# Mutating a minibinder against the nucleoside deoxyribosyltransferase of Manhattanvirus drmanhattan

Target sequence: MRLYLAGPMRGYPRWNFDAFERGASALRSAGFEVASPAETDLANGFDPDAPAELFTREHLISALLRDAELVLHSDGVALMEGWRDSKGAMAERALGRAVGIPVRPVSHWLNDGPTPQEGTNE

Starting binder sequence: MSAALRAVRKHREEAERFLDSFDPEDLIYEAVVIKAFIIILRDELKTAPLSERERRRVEREIERLQRAAEELFRRSEEKEAAQ

The predicted pose of the binder on its target:
């Protein structure tokens, strides 16, 4: 089961890469495959330690289109802390809902794991 | 109306309430989401058993979304230039 990891990047120290790394590691340890925009950005030459003013409008559009493709090829979306204040994460949540995949906080995915375990009375 | 088309409309209604307050970057985010919606709807045209009338409705929506994305990119450039 592959999850797209969505969370705030802009305005955070080092574009929040440490939080993305921790979130991806936790989800992978729980048995998920993870698509991380932080890992994808690094693979495309992004430097989180570079001055933010070097990040152009064209870089932003390119990165966002790549991220949208990752969401479209995922089985679910995992929302990191702070997602409500991230317009990128809100957009990715909306896209996940539009394709009909589950969109849930990271903590929810970690509690349930890839196979739902808790009994339900409905 | 298809589940995909319904989800697209619901998102657009939510976003449109705040478009006037969007800074140039937020307008880029919304335009990208619209371009992703176009991908979803094009896939529906290829895979779903649509009547001729339903097919035309999805095609019209794709055209509307294409224009909307172009407009949002243009507005983003205008707002940025006005800074």
């Amino acid at each position: 089961m592959r999850l797209y990891l969505a969370g705030p990047m802009r305005g955070y120290p080092r574009w929040n890469f440490d939080a993305f790394e921790r979130g991806a590691s936790a989800l992978r340890s729980a048995g998920f495959e993870v698509a991380s925009p932080a890992e994808t950005d690094l693979a495309n030459g992004f430097d989180p330690d570079a001055p933010a003013e070097l990040f152009t409008r064209e870089h932003l559009i390119s990165a966002l289109l790549r991220d949208a493709e990752l969401v479209l090829h995922s089985d679910g979306v995992a929302l990191m802390e702070g997602w409500r204040d991230s317009k990128g994460a809100m957009a990715e949540r909306a896209l996940g809902r539009a394709v009909g995949i589950p969109v849930r906080p990271v903590s929810h995915w970690l509690n349930d794991g890839p196979t739902p375990q808790e009994g339900t009375n409905e | 109306m298809s589940a995909a088309l319904r989800a697209v409309r619901k998102h657009r209604e939510e976003a449109e309430r705040f478009l006037d307050s969007f800074d140039p970057e937020d307008l880029i985010y919304e335009a990208v989401v619209i371009k992703a919606f176009i991908i979803i709807l094009r896939d529906e045209l290829k895979t779903a058993p649509l009547s001729e009338r339903e097919r035309r409705r999805v095609e019209r929506e794709i055209e509307r979304l294409q224009r909307a994305a172009e407009e949002l990119f243009r507005r983003s450039e205008e707002k940025e230039a006005a800074q």

All structures and outcomes below were computed rather than measured, so they are plausible but untested predictions.

## Round 1: His11Ile and Ile28Ala

Paired mutations in the binder, His11Ile and Ile28Ala, ranked far lower than the starting design, which remained the parent sequence. His11, in helix 1, had rested against target Ala94, while Ile28, in helix 2, had lain against target Arg57, Leu60 and Ile61. The variant could not be placed reliably on the target. Cutting isoleucine down to a methyl group may have emptied a hydrophobic contact, but the pairing left the responsibility unassigned.

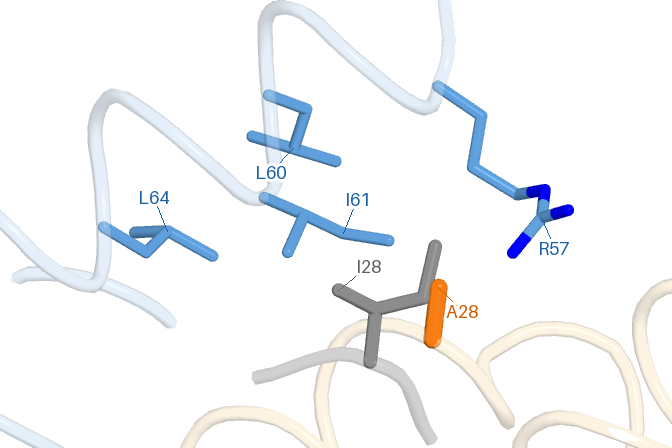
Ile28Ala beside target Arg57, Leu60, Ile61 and Leu64, with the old side chain gray, the new one orange and the target's residues blue. Only one of the repeated predictions is pictured each time, with dashes for its possible hydrogen bonds; some don't hold up in repeat predictions, and the text doesn't count them.

## Round 2: Ser76Thr

The calculation disfavored Ser76Thr. Ser76, in the binder's helix 3, had hydrogen-bonded to target Arg57, whereas threonine only grazed it. The hydrogen bond from the backbone of binder Phe73 to the same arginine also disappeared. Threonine retains a hydroxyl, so its added methyl group probably disturbed the geometry that both bonds needed.

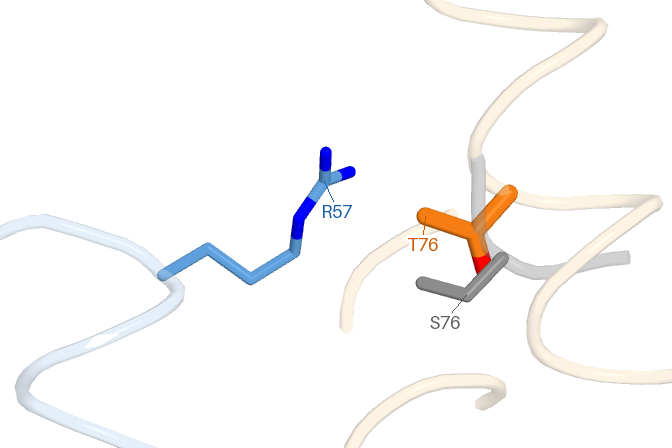
Ser76Thr next to target Arg57.

## Round 3: Phe37Ile

Phe37Ile came out behind in the prediction. The phenyl ring, projecting from helix 2, had covered target Leu95 and Ala98, and isoleucine kept no consistent contact with the target. A new salt bridge between binder Glu25 and target Lys87 did not make up the difference. Isoleucine is also hydrophobic, but apparently lacked the reach of the ring.

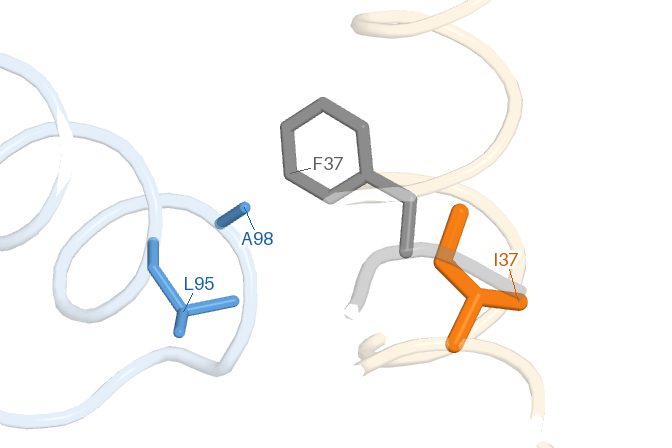
Phe37Ile with target Leu95 and Ala98.

## Round 4: Ala4Val

Ala4Val ranked about level with the parent sequence and was not kept. Near the start of helix 1, alanine had only brushed target Ala98, and valine did the same. The extra methyl groups seemed to find nothing more to bury.

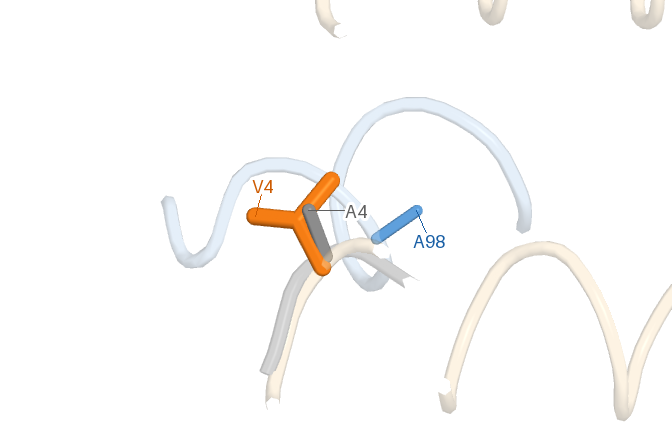
Ala4Val near target Ala98.

## Round 5: Val32Phe

Val32Phe was strongly disfavored by the calculation. Val32 had sat in the middle of helix 2 against target Leu64 and Leu65, and with phenylalanine there the model found no trustworthy arrangement of the complex. The likeliest reading was crowding: where two helices already meet closely, a large ring can hold them apart.

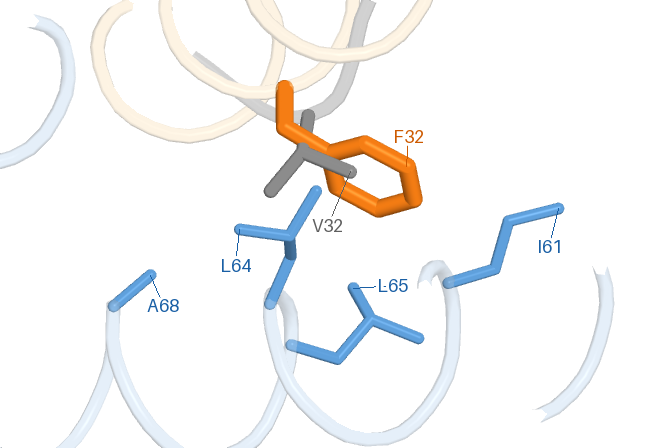
Val32Phe among target Ile61, Leu64, Leu65 and Ala68.

## Round 6: Ser76Asp

With Ser76Asp, the binder ranked lower than the parent sequence. Aspartate replaced the serine's hydrogen bond to target Arg57 with a salt bridge, which might have looked like a good trade. As with threonine, however, the backbone of binder Phe73 lost its bond to Arg57. The position of the arginine appeared to matter more than giving it another charged partner.

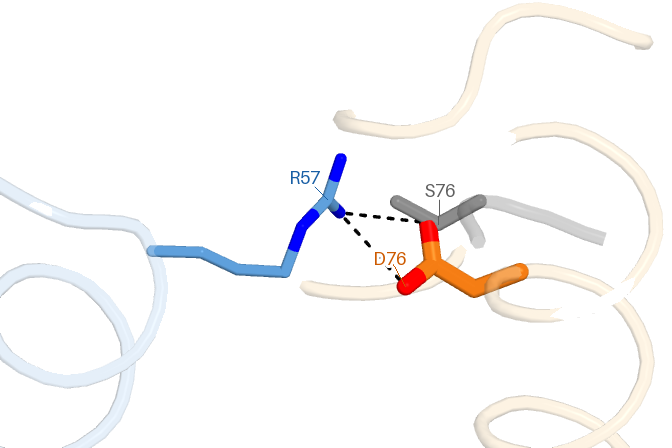
Ser76Asp alongside target Arg57.

## Round 7: Ser76Gln

Ser76Gln fell far behind in the prediction. The serine had made a short-range hydrogen bond to target Arg57, but the glutamine variant had no dependable binding mode to inspect. Every replacement tried here was polar and larger than serine, and each ranked lower, suggesting that there was room for little more than a small hydroxyl side chain.

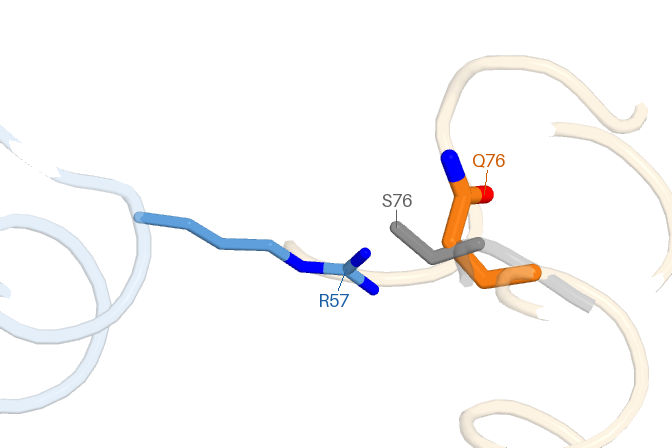
Ser76Gln shown with target Arg57.

## Round 8: Ile28Asn

Ile28Asn ranked far below the parent sequence. Isoleucine had offered a nonpolar surface to target Arg57, Leu60 and Ile61, and with asparagine the docking became uncertain. An amide of similar size would be costly to bury there without hydrogen-bond partners. This single mutation showed that a change at position 28 could undo the predicted complex without any change at His11.

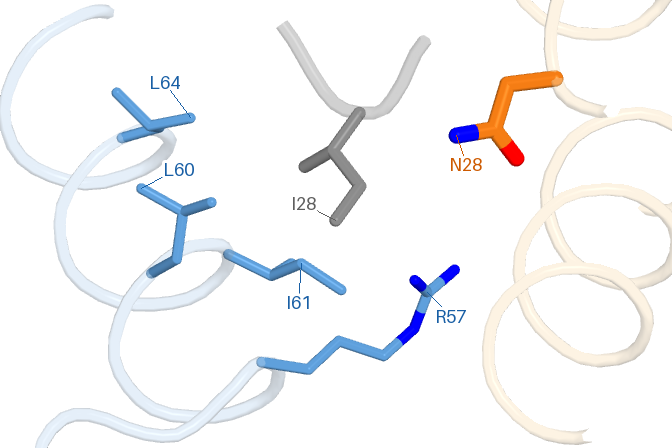
Ile28Asn, laid onto the earlier design's pose, with target Arg57, Leu60, Ile61 and Leu64.

## Round 9: Ile28Pro

The calculation also heavily disfavored Ile28Pro. No reliable complex was predicted once the isoleucine facing target Arg57, Leu60 and Ile61 was gone. Proline has less reach and, lacking a backbone NH, may also have distorted helix 2. The simplest inference covering alanine, asparagine and proline was that this site needed a substantial hydrophobic side chain.

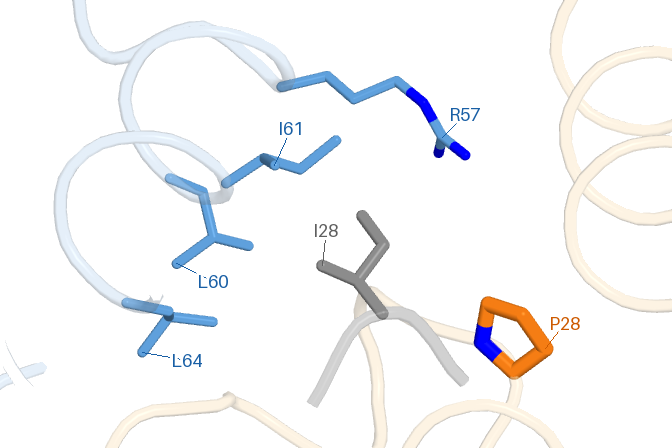
Ile28Pro, superimposed on the earlier design's pose, beside target Arg57, Leu60, Ile61 and Leu64.

## Round 10: Ile34Thr and Glu77Ala

Ile34Thr together with Glu77Ala came out ahead, and the double mutant became the parent sequence. Position 34, in helix 2, made no lasting target contact as either residue. Glu77, in helix 3, had leaned on target Arg57 without a salt bridge, and alanine scarcely reached it. Elsewhere, binder Asp26 gained a salt bridge to target Arg10. That pairing may have helped, but the contacts did not reveal which mutation brought the gain.

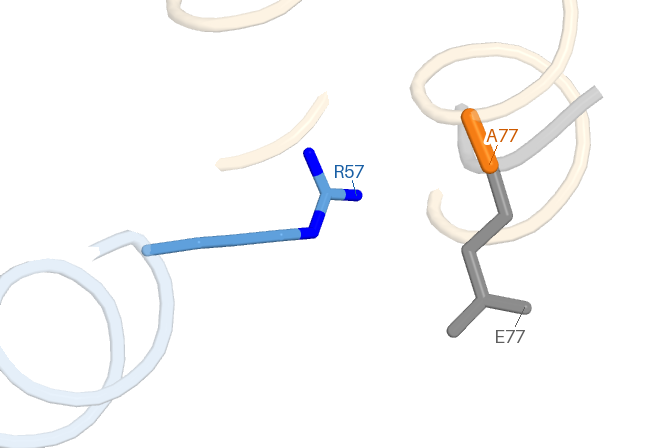
Glu77Ala next to target Arg57.

## Round 11: Ala4Val

On the new parent sequence, Ala4Val ranked lower. Alanine's faint contact with target Ala98 gave way to no persistent contact at all, a small change that hardly explained the result. Valine offered no benefit in either background, and a mutation that had been neutral in one proved unfavorable in the other.

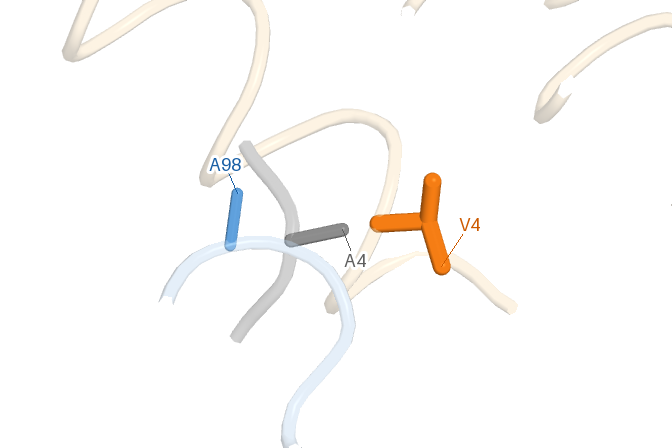
Ala4Val shown with target Ala98.

## Round 12: Ala4Lys

Ala4Lys was favored by the calculation and was carried forward. Where alanine had only skimmed target Ala98, lysine settled against target Val99. Its long, flexible chain can supply a nonpolar contact while leaving the charged tip in water, which may have suited this edge of the interface.

Other contacts shifted too. Binder Asp23, in the loop before helix 2, switched its salt bridge from target Arg10 to Lys87. Binder His11 left target Ala94, and binder Phe22 left target Lys87. The gain could therefore have involved a small repositioning of the whole binder.

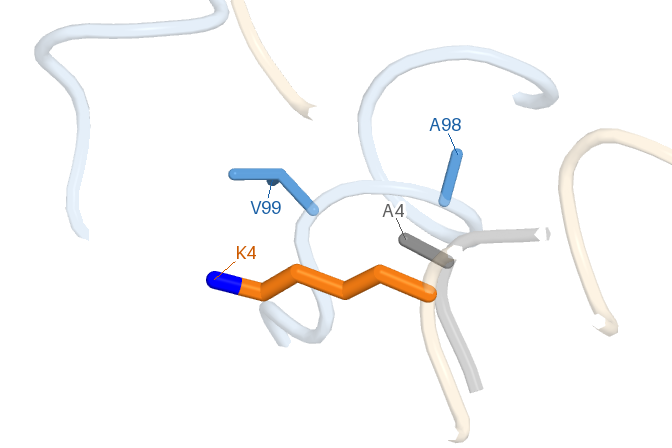
Ala4Lys with target Ala98 and Val99.

## Round 13: Ala36Gly

Ala36Gly ranked far higher, giving a new parent sequence. Ala36, in helix 2, had pressed against target Leu95, while glycine made only glancing contact with Leu72 and Leu95. Binder Asp26 also stopped packing against target Lys87, though their salt bridge remained.

These contacts did not explain so large a gain, particularly as glycine usually destabilizes a helix. One possibility was that the alanine methyl had acted as a spacer, and that removing it let the neighboring side chains seat more comfortably.

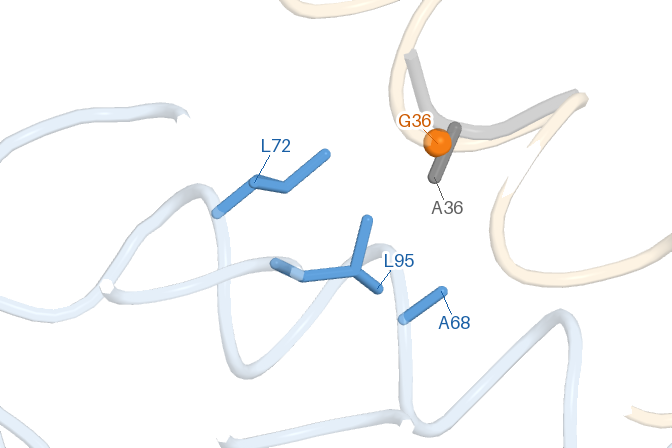
Ala36Gly opposite target Ala68, Leu72 and Leu95.

## Round 14: Phe37Tyr

Phe37Tyr came out far behind the parent sequence. Tyrosine still lay against target Leu95 and Ala98, as phenylalanine had, but binder Ala7 lost its contact with Ala98. The added hydroxyl may have been awkward to accommodate in this nonpolar patch and nudged helix 1 away. Taken with the isoleucine result, this suggested that position 37 needed both the reach of a ring and a nonpolar tip.

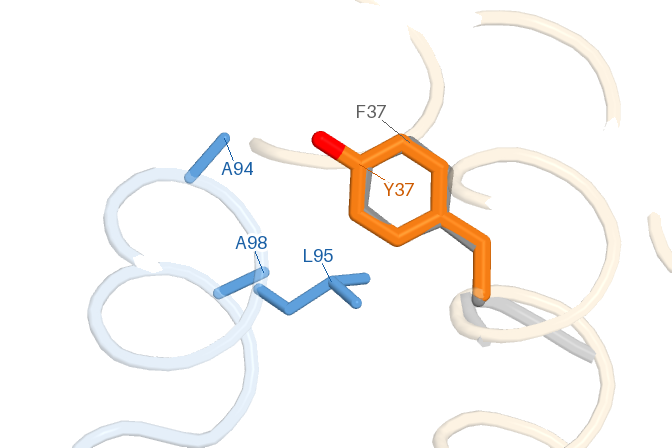
Phe37Tyr beside target Ala94, Leu95 and Ala98.

## Round 15: Val33Ala

The prediction placed Val33Ala lower. Val33, in helix 2, had fitted against target Ala91, whereas alanine only just reached Ala91 and Leu95. Binder Lys4 came away from target Val99, and earlier contacts returned: binder His11 with target Ala94, Phe22 with Lys87, and Asp23 with Arg10. Trimming a side chain had helped one helical turn away, but here the valine probably filled space that needed filling.

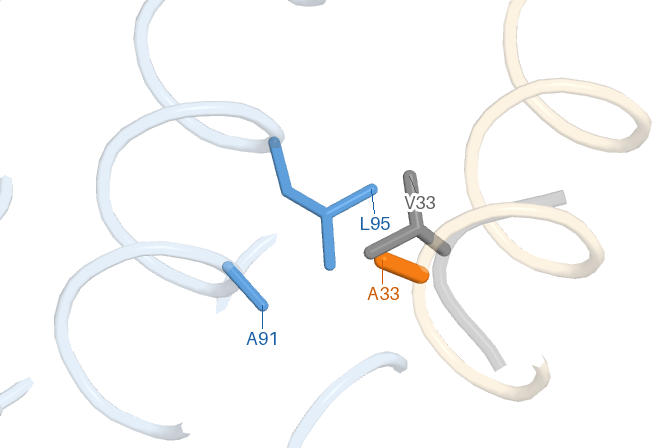
Val33Ala facing target Ala91 and Leu95.

## Round 16: Lys4Met and Ala77Glu

The combination of Lys4Met and Ala77Glu was disfavored by the calculation. Methionine exchanged the lysine's firm contact with target Val99 for a marginal one with Ala98 and Val99. The restored glutamate, like the alanine before it, hardly met target Arg57, and binder Asp26 again packed against target Lys87. Either the looser contact at position 4 or the return of Glu77 could have been responsible.

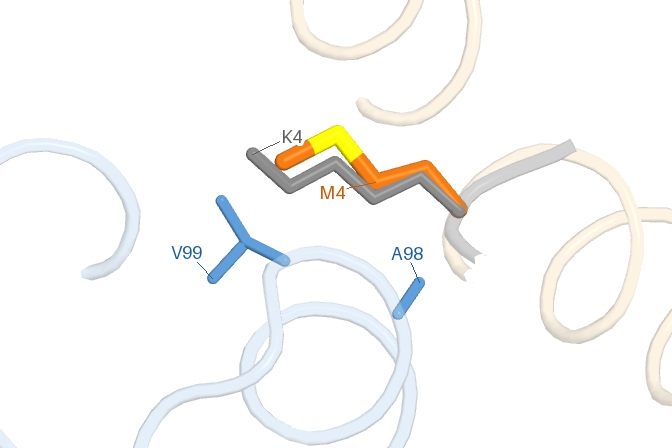
Lys4Met near target Ala98 and Val99.

## Round 17: Lys4Arg and Glu80Gln

Lys4Arg with Glu80Gln left the ranking essentially unchanged, and the parent sequence was retained. Arginine kept the positive charge but only brushed target Ala98 and Val99, where lysine had rested on Val99. Near the end of helix 3, glutamine replaced the salt bridge from Glu80 to target Arg57 with a hydrogen bond. Both conservative changes seemed tolerable, although opposing effects could have cancelled.

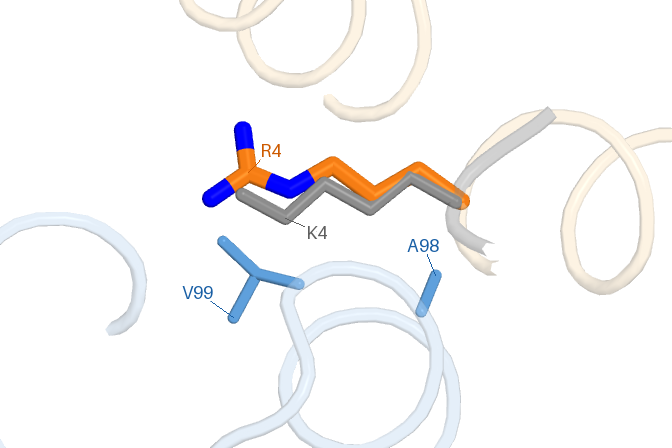
Lys4Arg alongside target Ala98 and Val99.

## Round 18: Glu25Leu

Glu25Leu came out roughly even in the prediction and was not adopted. At the start of helix 2, Glu25 had formed a salt bridge with target Arg10 and contacted Leu60. Leucine lay against Arg10 instead, while binder Asp26 regained its packing with target Lys87. These nonpolar contacts may have offset the lost charge pair, which was probably worth little on the solvent-exposed rim.

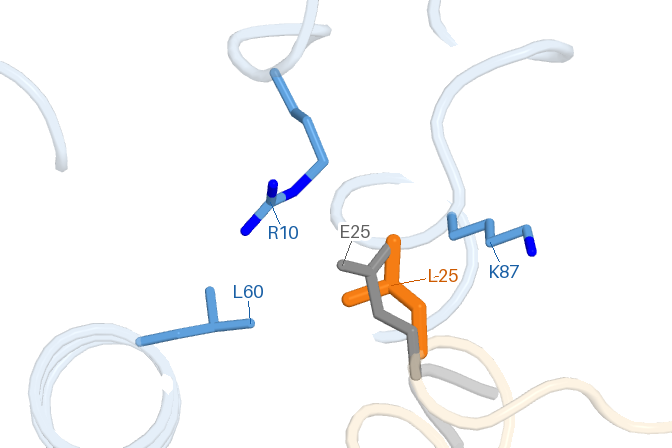
Glu25Leu with target Arg10, Leu60 and Lys87.

## Round 19: Ala77Leu and Glu80Phe

Ala77Leu combined with Glu80Phe ranked lower than the parent sequence. Leucine reached target Arg57 no better than alanine had, and phenylalanine lay against the arginine in place of the glutamate's salt bridge. The hydrogen bonds to Arg57 from binder Ser76 and the Phe73 backbone were both lost. The mutations could not be separated, but together they appeared to trade well-placed polar partners for less useful hydrophobic bulk.

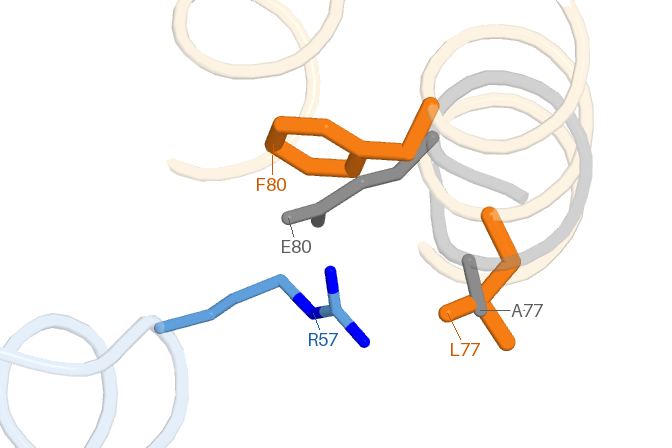
Glu80Phe and Ala77Leu around target Arg57.

## The final design: Ala4Lys, Ile34Thr, Ala36Gly and Glu77Ala

The best design was the parent sequence established in round 13. It ranked far higher than the starting binder, and its interface was predicted with confidence.

Final binder sequence: MSAKLRAVRKHREEAERFLDSFDPEDLIYEAVVTKGFIIILRDELKTAPLSERERRRVEREIERLQRAAEELFRRSAEKEAAQ

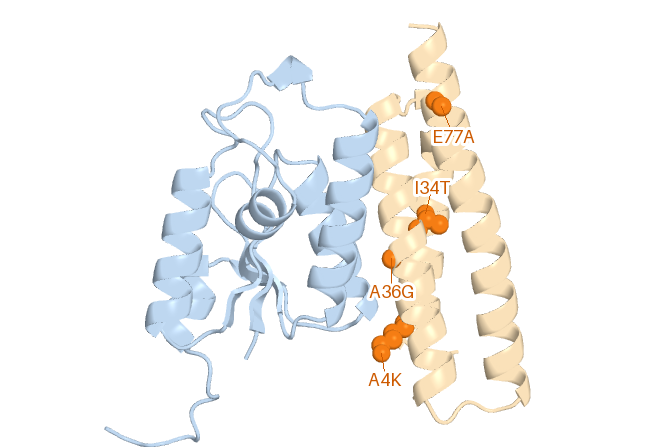
The whole final complex, with the target pale blue, the binder pale orange and the side chains that differ from the start as orange spheres.

## What the target wanted from a binder

The predictions favored a closely fitted hydrophobic face on helix 2. Binder Ile28 met target Arg57, Leu60 and Ile61, Val32 met Leu64 and Leu65, Val33 met Ala91, and Phe37 met Leu95 and Ala98. Binder Tyr29, Ile39 and Ile40 extended this face but were never varied. Each tested site had its own preference: a sizeable aliphatic group at 28, compact valines at 32 and 33, glycine over alanine at 36, and a ring without a hydroxyl at 37. Changes to avoid were polarity or proline at 28, a bulky ring at 32, and shorter side chains at 33 or 37.

Around target Arg57, the calculation favored a small serine at binder position 76 and an intact hydrogen bond from the Phe73 backbone, with a polar partner at 80. Larger residues at 76 were disfavored even when they added a salt bridge, as was the hydrophobic pair at 77 and 80. Ala77 was favored in company with Thr34, with the credit undivided.

At the edges, the predictions preferred lysine to alanine at binder position 4, where it reached target Val99, and valine brought no benefit. The acidic binder residues Asp23, Glu25 and Asp26 paired with target Lys87 and Arg10, but these pairings shifted between variants, and Glu25 could be exchanged for leucine without a clear penalty. Overall, the predictions favored an exact fit in the core and around Arg57 over added bulk or additional charge pairs.